Target, the N,N'-diacetylchitobiose-specific enzyme IIB component of the phosphotransferase system: MKNIVLCCAAGMSTSMLVQRMQAAAQQKGVEVSIKAVPVAEFKDNLAAADIILLGPQVKYEQAKLQAMADPFGKKVAVIDMMDYGMMKGDAVLDKALKLME

Starting nanobody (VHH): QVQLQESGGGLVQPGGSLRLSCAASGSTLIPDLTGWYRQPPGKQREWVATIFSSGLLQYADSVKGRFAISRDNAKNTVYLQMNDLKPEDTAVYYCNAVLGKSLSWGQGTQVTVSS

Folding the sequences together gives this model.
Amino acid sequence: MKNIVLCCAAGMSTSMLVQRMQAAAQQKGVEVSIKAVPVAEFKDNLAAADIILLGPQVKYEQAKLQAMADPFGKKVAVIDMMDYGMMKGDAVLDKALKLME
Amino acid sequence: QVQLQESGGGLVQPGGSLRLSCAASGSTLIPDLTGWYRQPPGKQREWVATIFSSGLLQYADSVKGRFAISRDNAKNTVYLQMNDLKPEDTAVYYCNAVLGKSLSWGQGTQVTVSS
Repeated sequence: MKNIVLCCAAGMSTSMLVQRMQAAAQQKGVEVSIKAVPVAEFKDNLAAADIILLGPQVKYEQAKLQAMADPFGKKVAVIDMMDYGMMKGDAVLDKALKLME
Repeated sequence: QVQLQESGGGLVQPGGSLRLSCAASGSTLIPDLTGWYRQPPGKQREWVATIFSSGLLQYADSVKGRFAISRDNAKNTVYLQMNDLKPEDTAVYYCNAVLGKSLSWGQGTQVTVSS
């Protein structure tokens, strides 16, 4: 089972995006755990994650968070703004799965 | 803003040793972490080693037992001791540091391992 953690800006709603990602995983028969947390909780969730996805509003954090994740072998990737804005759970999930290969 | 300067690179024969230095200026604070990365010819930059402010050390599997990262707080410098060097260690080596919300990179130093 792969653990996907989304880190987003405070006050941004990601529950619908997570629900659509979960639905896409069920349709694909892929076993994943998908969780959204504020970017401030990045350190607390790093150990459990197989990949960290950043909402586009916190894109500026990517380089720093990647440096923190490198010693643990974890990737930190930014969700495409169009996929995020349109809540394309299938597209976000597919890109995350490809980055974990 | 912290400024980083690498030094200590050069040409060395297989089995040899080099010590790289990452000197920090512009702040006397110990960074939350300092990391070493390398970019082999024609390849993407890859992580090598990290030292955390706590003193915790982490190494990439490919360098464990051969490389040692350390910090001299009085000199505000992080070292990478590289022993038993192999041709595949040939790369430009970069250090970076995270201090608070900022990430800084050095300019890189060339290490070439060739017989």

The site was a helical surface of the target comprising K43, A63, K64, A67, M68, D70, P71 and F72. The nanobody met it with all three CDRs and two framework residues: Y37 hydrogen-bonded to target D70, and W47 lay against target D70 and P71. Numbering is sequential along each chain and follows no antibody scheme. All structures and binding effects were computed, not measured.

The first variant carried L33I/L103W. In the starting nanobody, which served as the working design, L33 in CDR1 rested on target M68, and L103 in CDR3 on target A63 and K64. The variant was predicted to bind far more weakly and could not be placed reliably. The bulky indole or the β-branched isoleucine may have fitted poorly where leucine had sat.

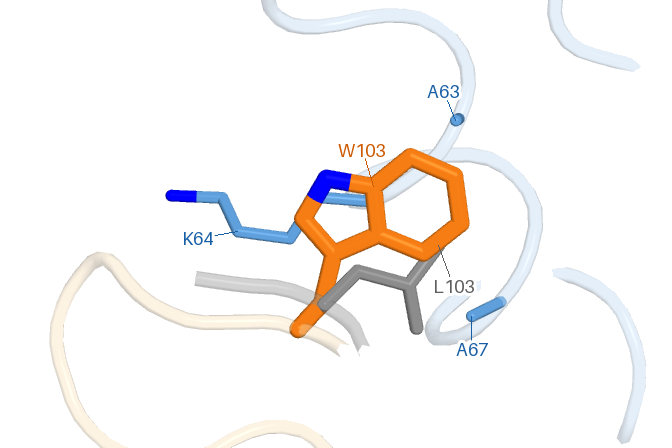
L103W is overlaid on the earlier pose beside target A63, K64 and A67, with the old side chain gray, the new one orange and target residues blue. Here and below, any dashes link polar atoms that lie close in one sampled model; the discussion ignores those that don't recur across predictions.

F52E/N96S/K101R/L103I replaced the CDR2 ring lying on target P71 and F72, along with L103 and two CDR3 residues that grazed the target, N96 at A67 and K101 at K64. The set was predicted to impair binding severely, and no dependable pose emerged. A carboxylate facing a nonpolar patch was one plausible cause.

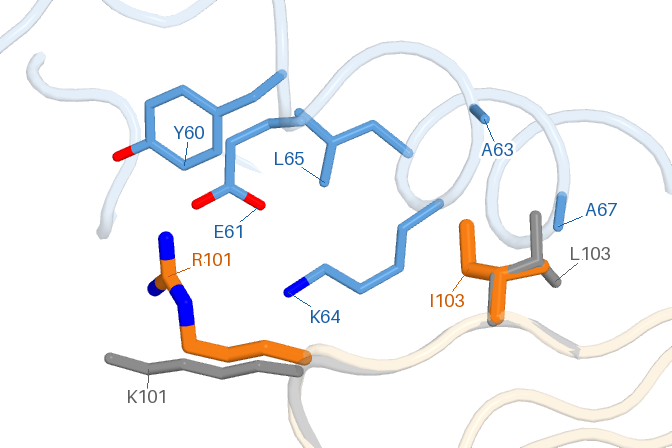
L103I and K101R are overlaid on the earlier pose near target Y60, E61, A63, K64, L65 and A67.

L33Y/T50I/F52L/L103I altered both interface leucines and two CDR2 residues that met target P71. It was predicted to be very harmful, leaving the binding mode uncertain. The new side chains were all largely hydrophobic, which suggested that shape mattered as well as nonpolar character.

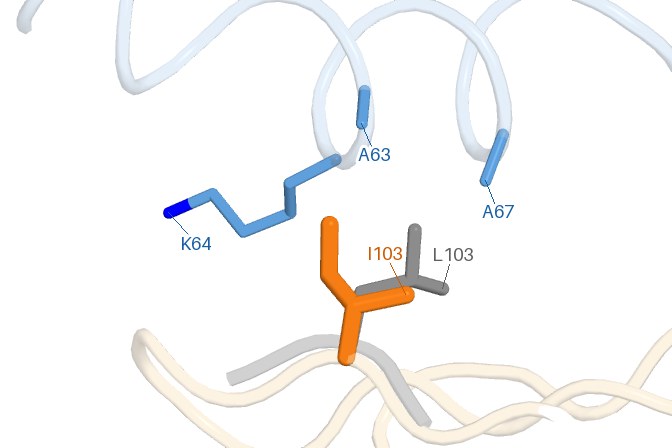
L103I is shown on the earlier pose with target A63, K64 and A67.

L103G removed only the side chain that covered target A63 and K64. This variant was predicted to bind much more weakly and had no well-defined position. Losing the leucine's nonpolar contact probably explained the result, although glycine may also have loosened CDR3.

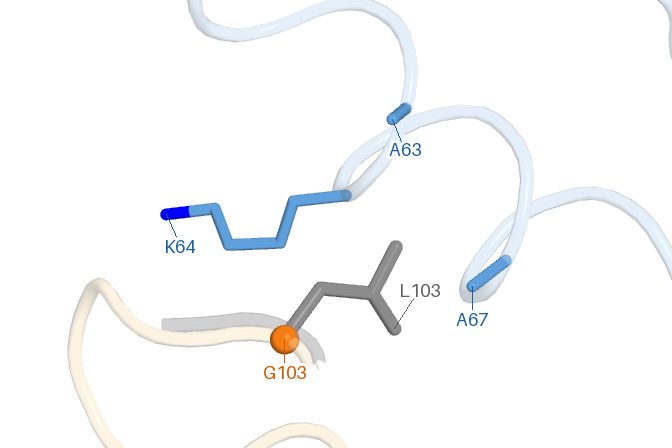
L103G is shown on the earlier pose with target A63, K64 and A67.

G55D/K101D introduced two aspartates. G55 in CDR2 had no persistent partner, while K101 lightly brushed target K64. The pair was predicted to improve binding and entered the working design. D101 formed a salt bridge with target K64, whereas D55 made no stable contact. Turning a like-charge pairing into an attractive one was the likely benefit, though neither mutation was tested alone.

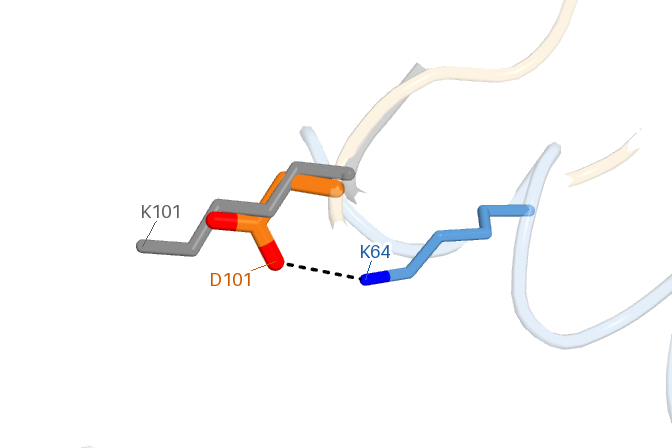
K101D is shown with target K64.

L33N/F52Y/Q58V/D101Y changed that aspartate, the leucine on target M68, and the CDR2 residues F52 and Q58, both on target P71. Together the mutations were predicted to impair binding greatly. No reliable complex was obtained, perhaps because the salt bridge was removed just as a nonpolar contact turned polar.

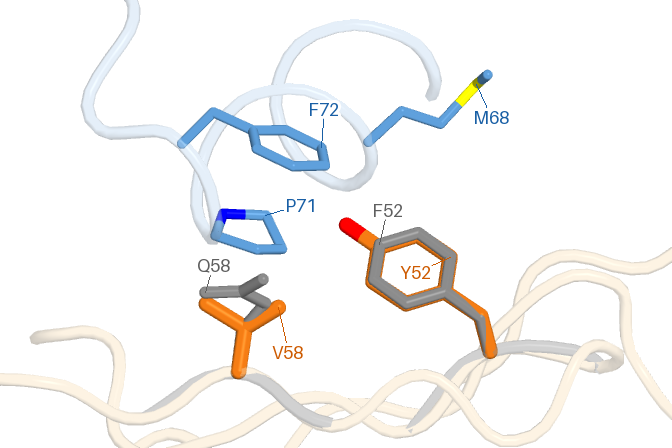
F52Y and Q58V are overlaid on the earlier pose near target M68, P71 and F72.

Q58H exchanged the glutamine lying against target P71. It was predicted to be helpful and was carried forward. H58 kept that contact and also reached target F72, probably because a flat imidazole suited the proline and phenyl rings better than a flexible amide did.

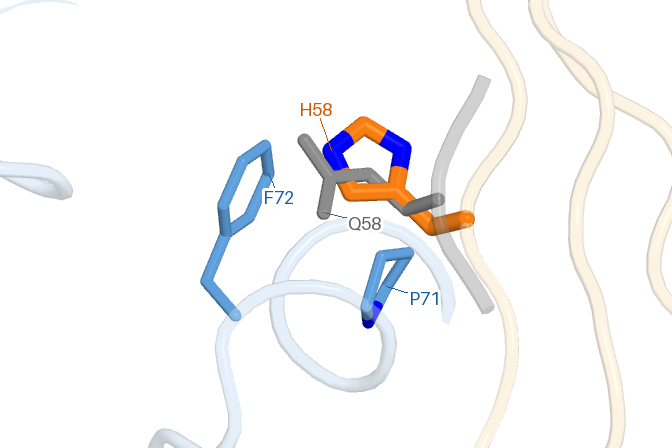
Q58H is shown with target P71 and F72.

L29A/L57I/H58Q/D101K reverted the histidine on target P71 and F72 and the aspartate paired with target K64, and changed two leucines that lacked steady contacts. The variant was predicted to bind far more weakly. The nanobody shifted, so that Q58 lay against target P56 and hydrogen-bonded to its backbone, while K101 skimmed target S15, M16 and Q19. The reversions had probably removed interactions that held the earlier orientation.

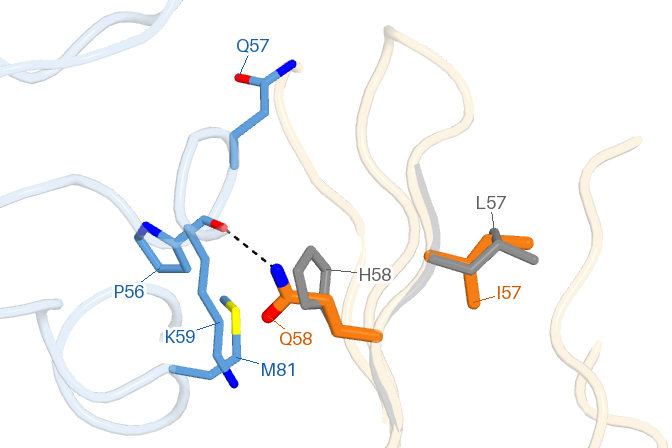
H58Q and L57I are shown near target P56, Q57, K59 and M81, with the old binder overlaid on the new pose.

L57K placed a charge at a CDR2 position with no regular target partner. It was predicted to be harmless but to offer no gain, and the working design stayed as it was. K57 likewise formed no lasting contact, consistent with a position outside the interface.

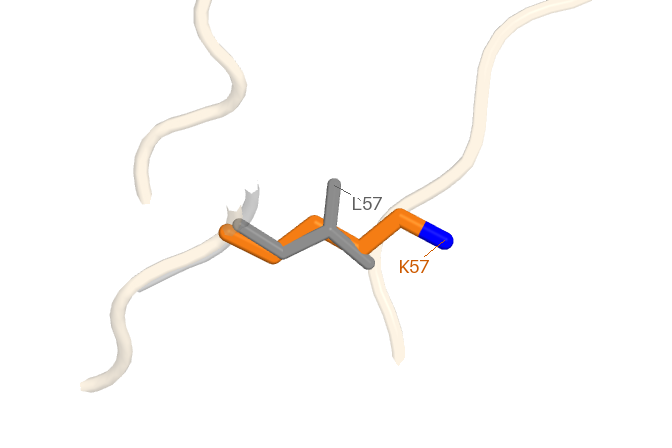
L57K is shown, with no target residue near enough to draw.

V98Q/L103V altered two CDR3 residues that rested on target K64. The pair was predicted to be strongly harmful, and the nanobody could not be positioned with confidence. A polar amide and a shorter side chain may have covered the lysine's aliphatic stem poorly.

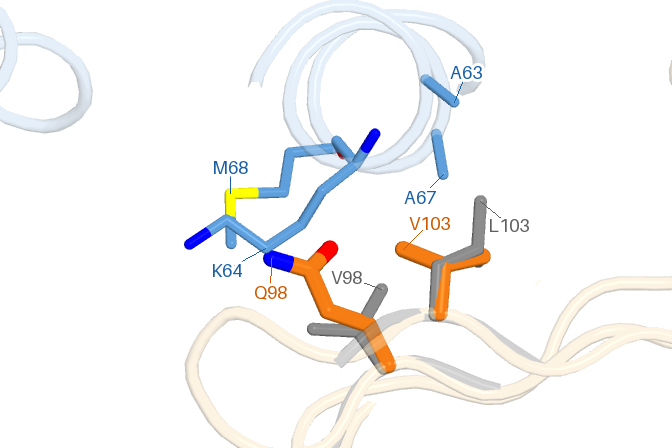
V98Q and L103V are overlaid on the earlier pose near target A63, K64, A67 and M68.

L33E/H58Y replaced the leucine on target M68 and the histidine on target P71 and F72. It was predicted to impair binding heavily. The nanobody adopted a different pose, with E33 against target Y84, and Y58 touching target M81 and hydrogen-bonding to the backbone of target P56. The original site may have accommodated either the charge or the larger ring badly.

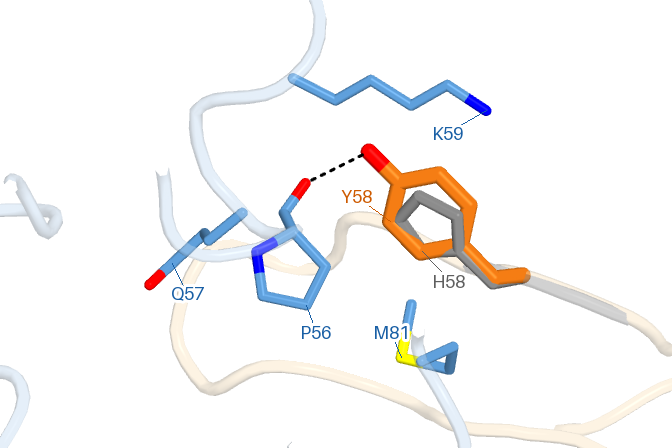
H58Y is shown near target P56, Q57, K59 and M81, with the old binder overlaid on the new pose.

In T50V/H58Y/G100N/L103E, the first two positions had contacted target P71, G100 had grazed target K64, and L103 had covered target A63 and K64. This combination was predicted to bind much more weakly and gave no trustworthy pose. Glutamate may have been a poor substitute for leucine's nonpolar surface even beside a lysine, but its effect was not isolated.

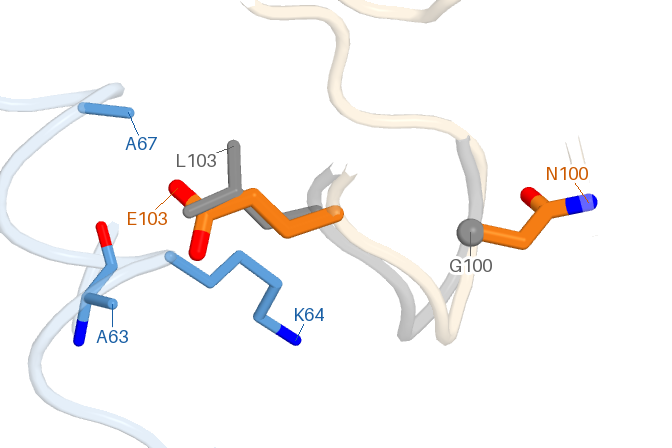
L103E and G100N are overlaid on the earlier pose near target A63, K64 and A67.

L33G/F52V/D101I/L103R spanned all three CDRs, at residues contacting target A63, K64, M68, P71 and F72. The mutations were predicted to be highly damaging to binding, and the pose was unresolved. Plausible causes included the smaller side chains at binder positions 33 and 52, removal of the salt bridge, and a positive charge near target K64.

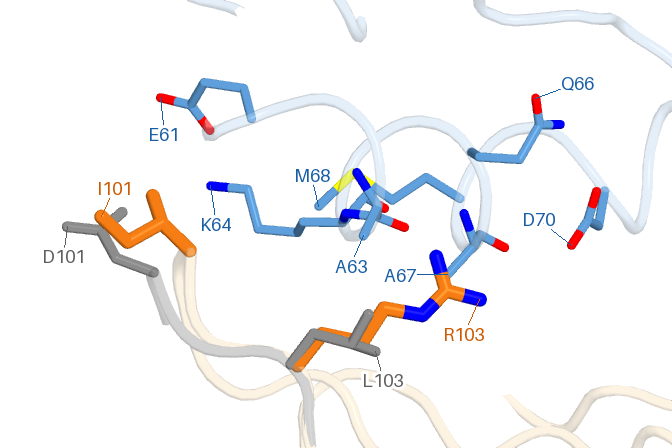
L103R and D101I are overlaid on the earlier pose near target E61, A63, K64, Q66, A67, M68 and D70.

Of the residues changed in T28S/L57K/V98I/L99A, only V98 had a steady partner, target K64. The variant was predicted to bind more tightly and became the working design. I98 touched target M68 as well as K64, and D101 gained a backbone hydrogen bond to target K64, which then stood as its contact in place of the salt bridge. S28, K57 and A99 made no stable contacts. Isoleucine's extra carbon may have filled space against the helix, although the other mutations could have contributed.

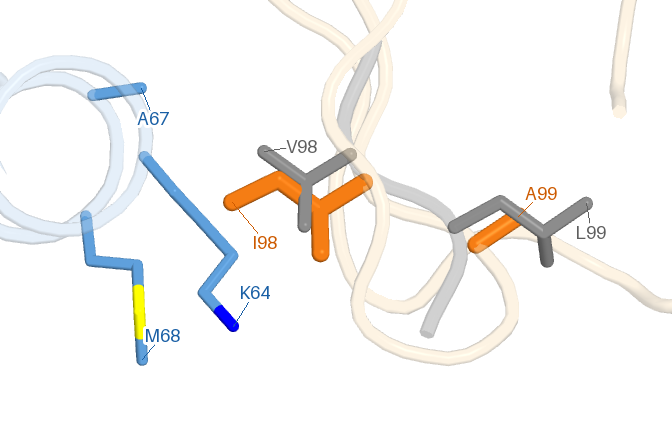
V98I and L99A are shown with target K64, A67 and M68.

H58W/D101E enlarged both the ring on target P71 and F72 and the acidic residue at target K64. The pair was predicted to impair binding sharply, with no convincing placement. Because ring character and charge were preserved, excess size at one or both positions was a likely cause.

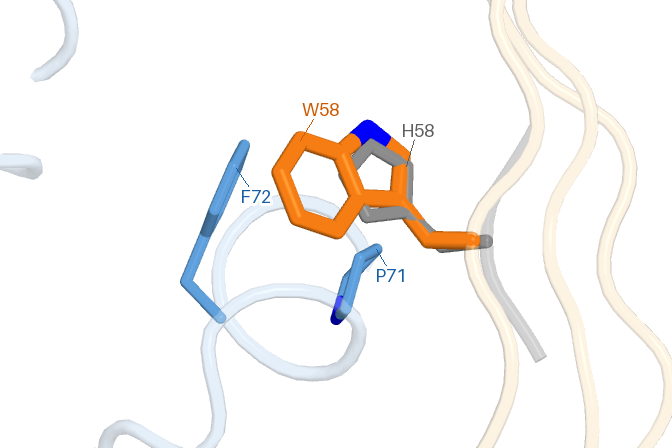
H58W is shown with target P71 and F72.

D32H/L33I/I98D/L103Y changed a CDR1 aspartate in faint contact with target K43, plus the aliphatic residues covering target A63, K64 and M68. It was predicted to bind far more weakly, and no clear binding mode was found. A charge at binder position 98, with reshaped neighbours, may have disrupted this nonpolar cluster.

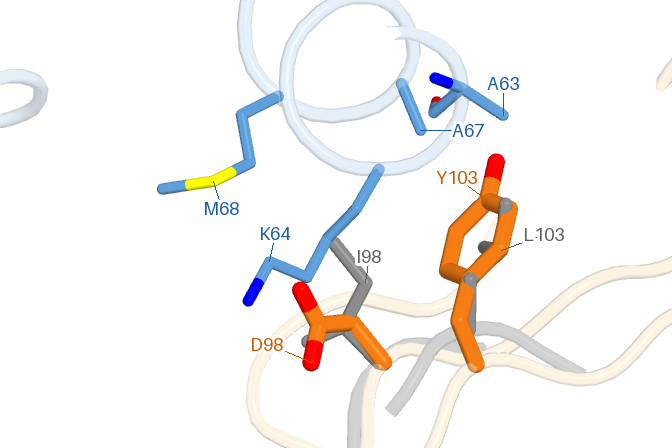
L103Y and I98D are overlaid on the earlier pose near target A63, K64, A67 and M68.

T50S/N96I/D101V/L103I altered the threonine on target P71, the asparagine grazing target A67, and two partners of target K64. The set was predicted to be very harmful. S50, I96 and V101 only brushed target P71, A67 and K64, respectively. I103 kept target K64 but lost A63, and the unchanged L33 came away from target M68. Small losses across the interface appeared to have added up.

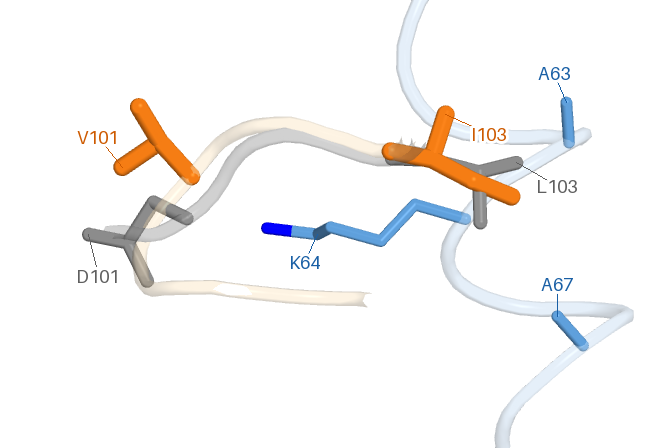
L103I and D101V are shown with target A63, K64 and A67.

The best design overall carried T28S/G55D/L57K/Q58H/V98I/L99A/K101D. It was predicted to bind far more tightly than the starting nanobody, with moderate confidence in the modelled interface.

Final nanobody: QVQLQESGGGLVQPGGSLRLSCAASGSSLIPDLTGWYRQPPGKQREWVATIFSSDLKHYADSVKGRFAISRDNAKNTVYLQMNDLKPEDTAVYYCNAIAGDSLSWGQGTQVTVSS

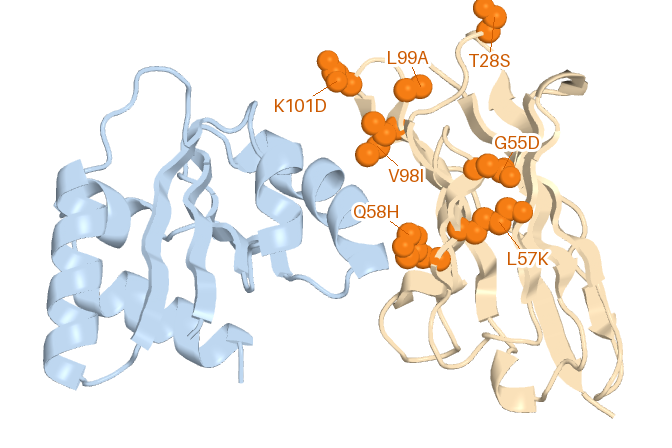
The final complex is shown with the target pale blue, the binder pale orange and side chains that differ from the start as orange spheres.

The predictions favored a binder that covered two largely nonpolar patches with closely fitting side chains. Target A63, K64 and M68 were best served by the aliphatic L33, I98 and L103, with D101 nearby to complement the lysine. Target P71 and F72 were best matched by the rings of F52 and H58, supported by T50, while framework Y37 and W47, which were never varied, held target D70. Binder position 57, outside the interface, tolerated a charge.

The models argued against lysine at binder position 101, rings larger than histidine at 58, polar or charged residues at 98, and replacement of L33, T50, F52 or L103, even by similar residues. Every variant with such a change was predicted to bind far more weakly, but only L103G was tested alone, so the other cautions rested on combined mutations.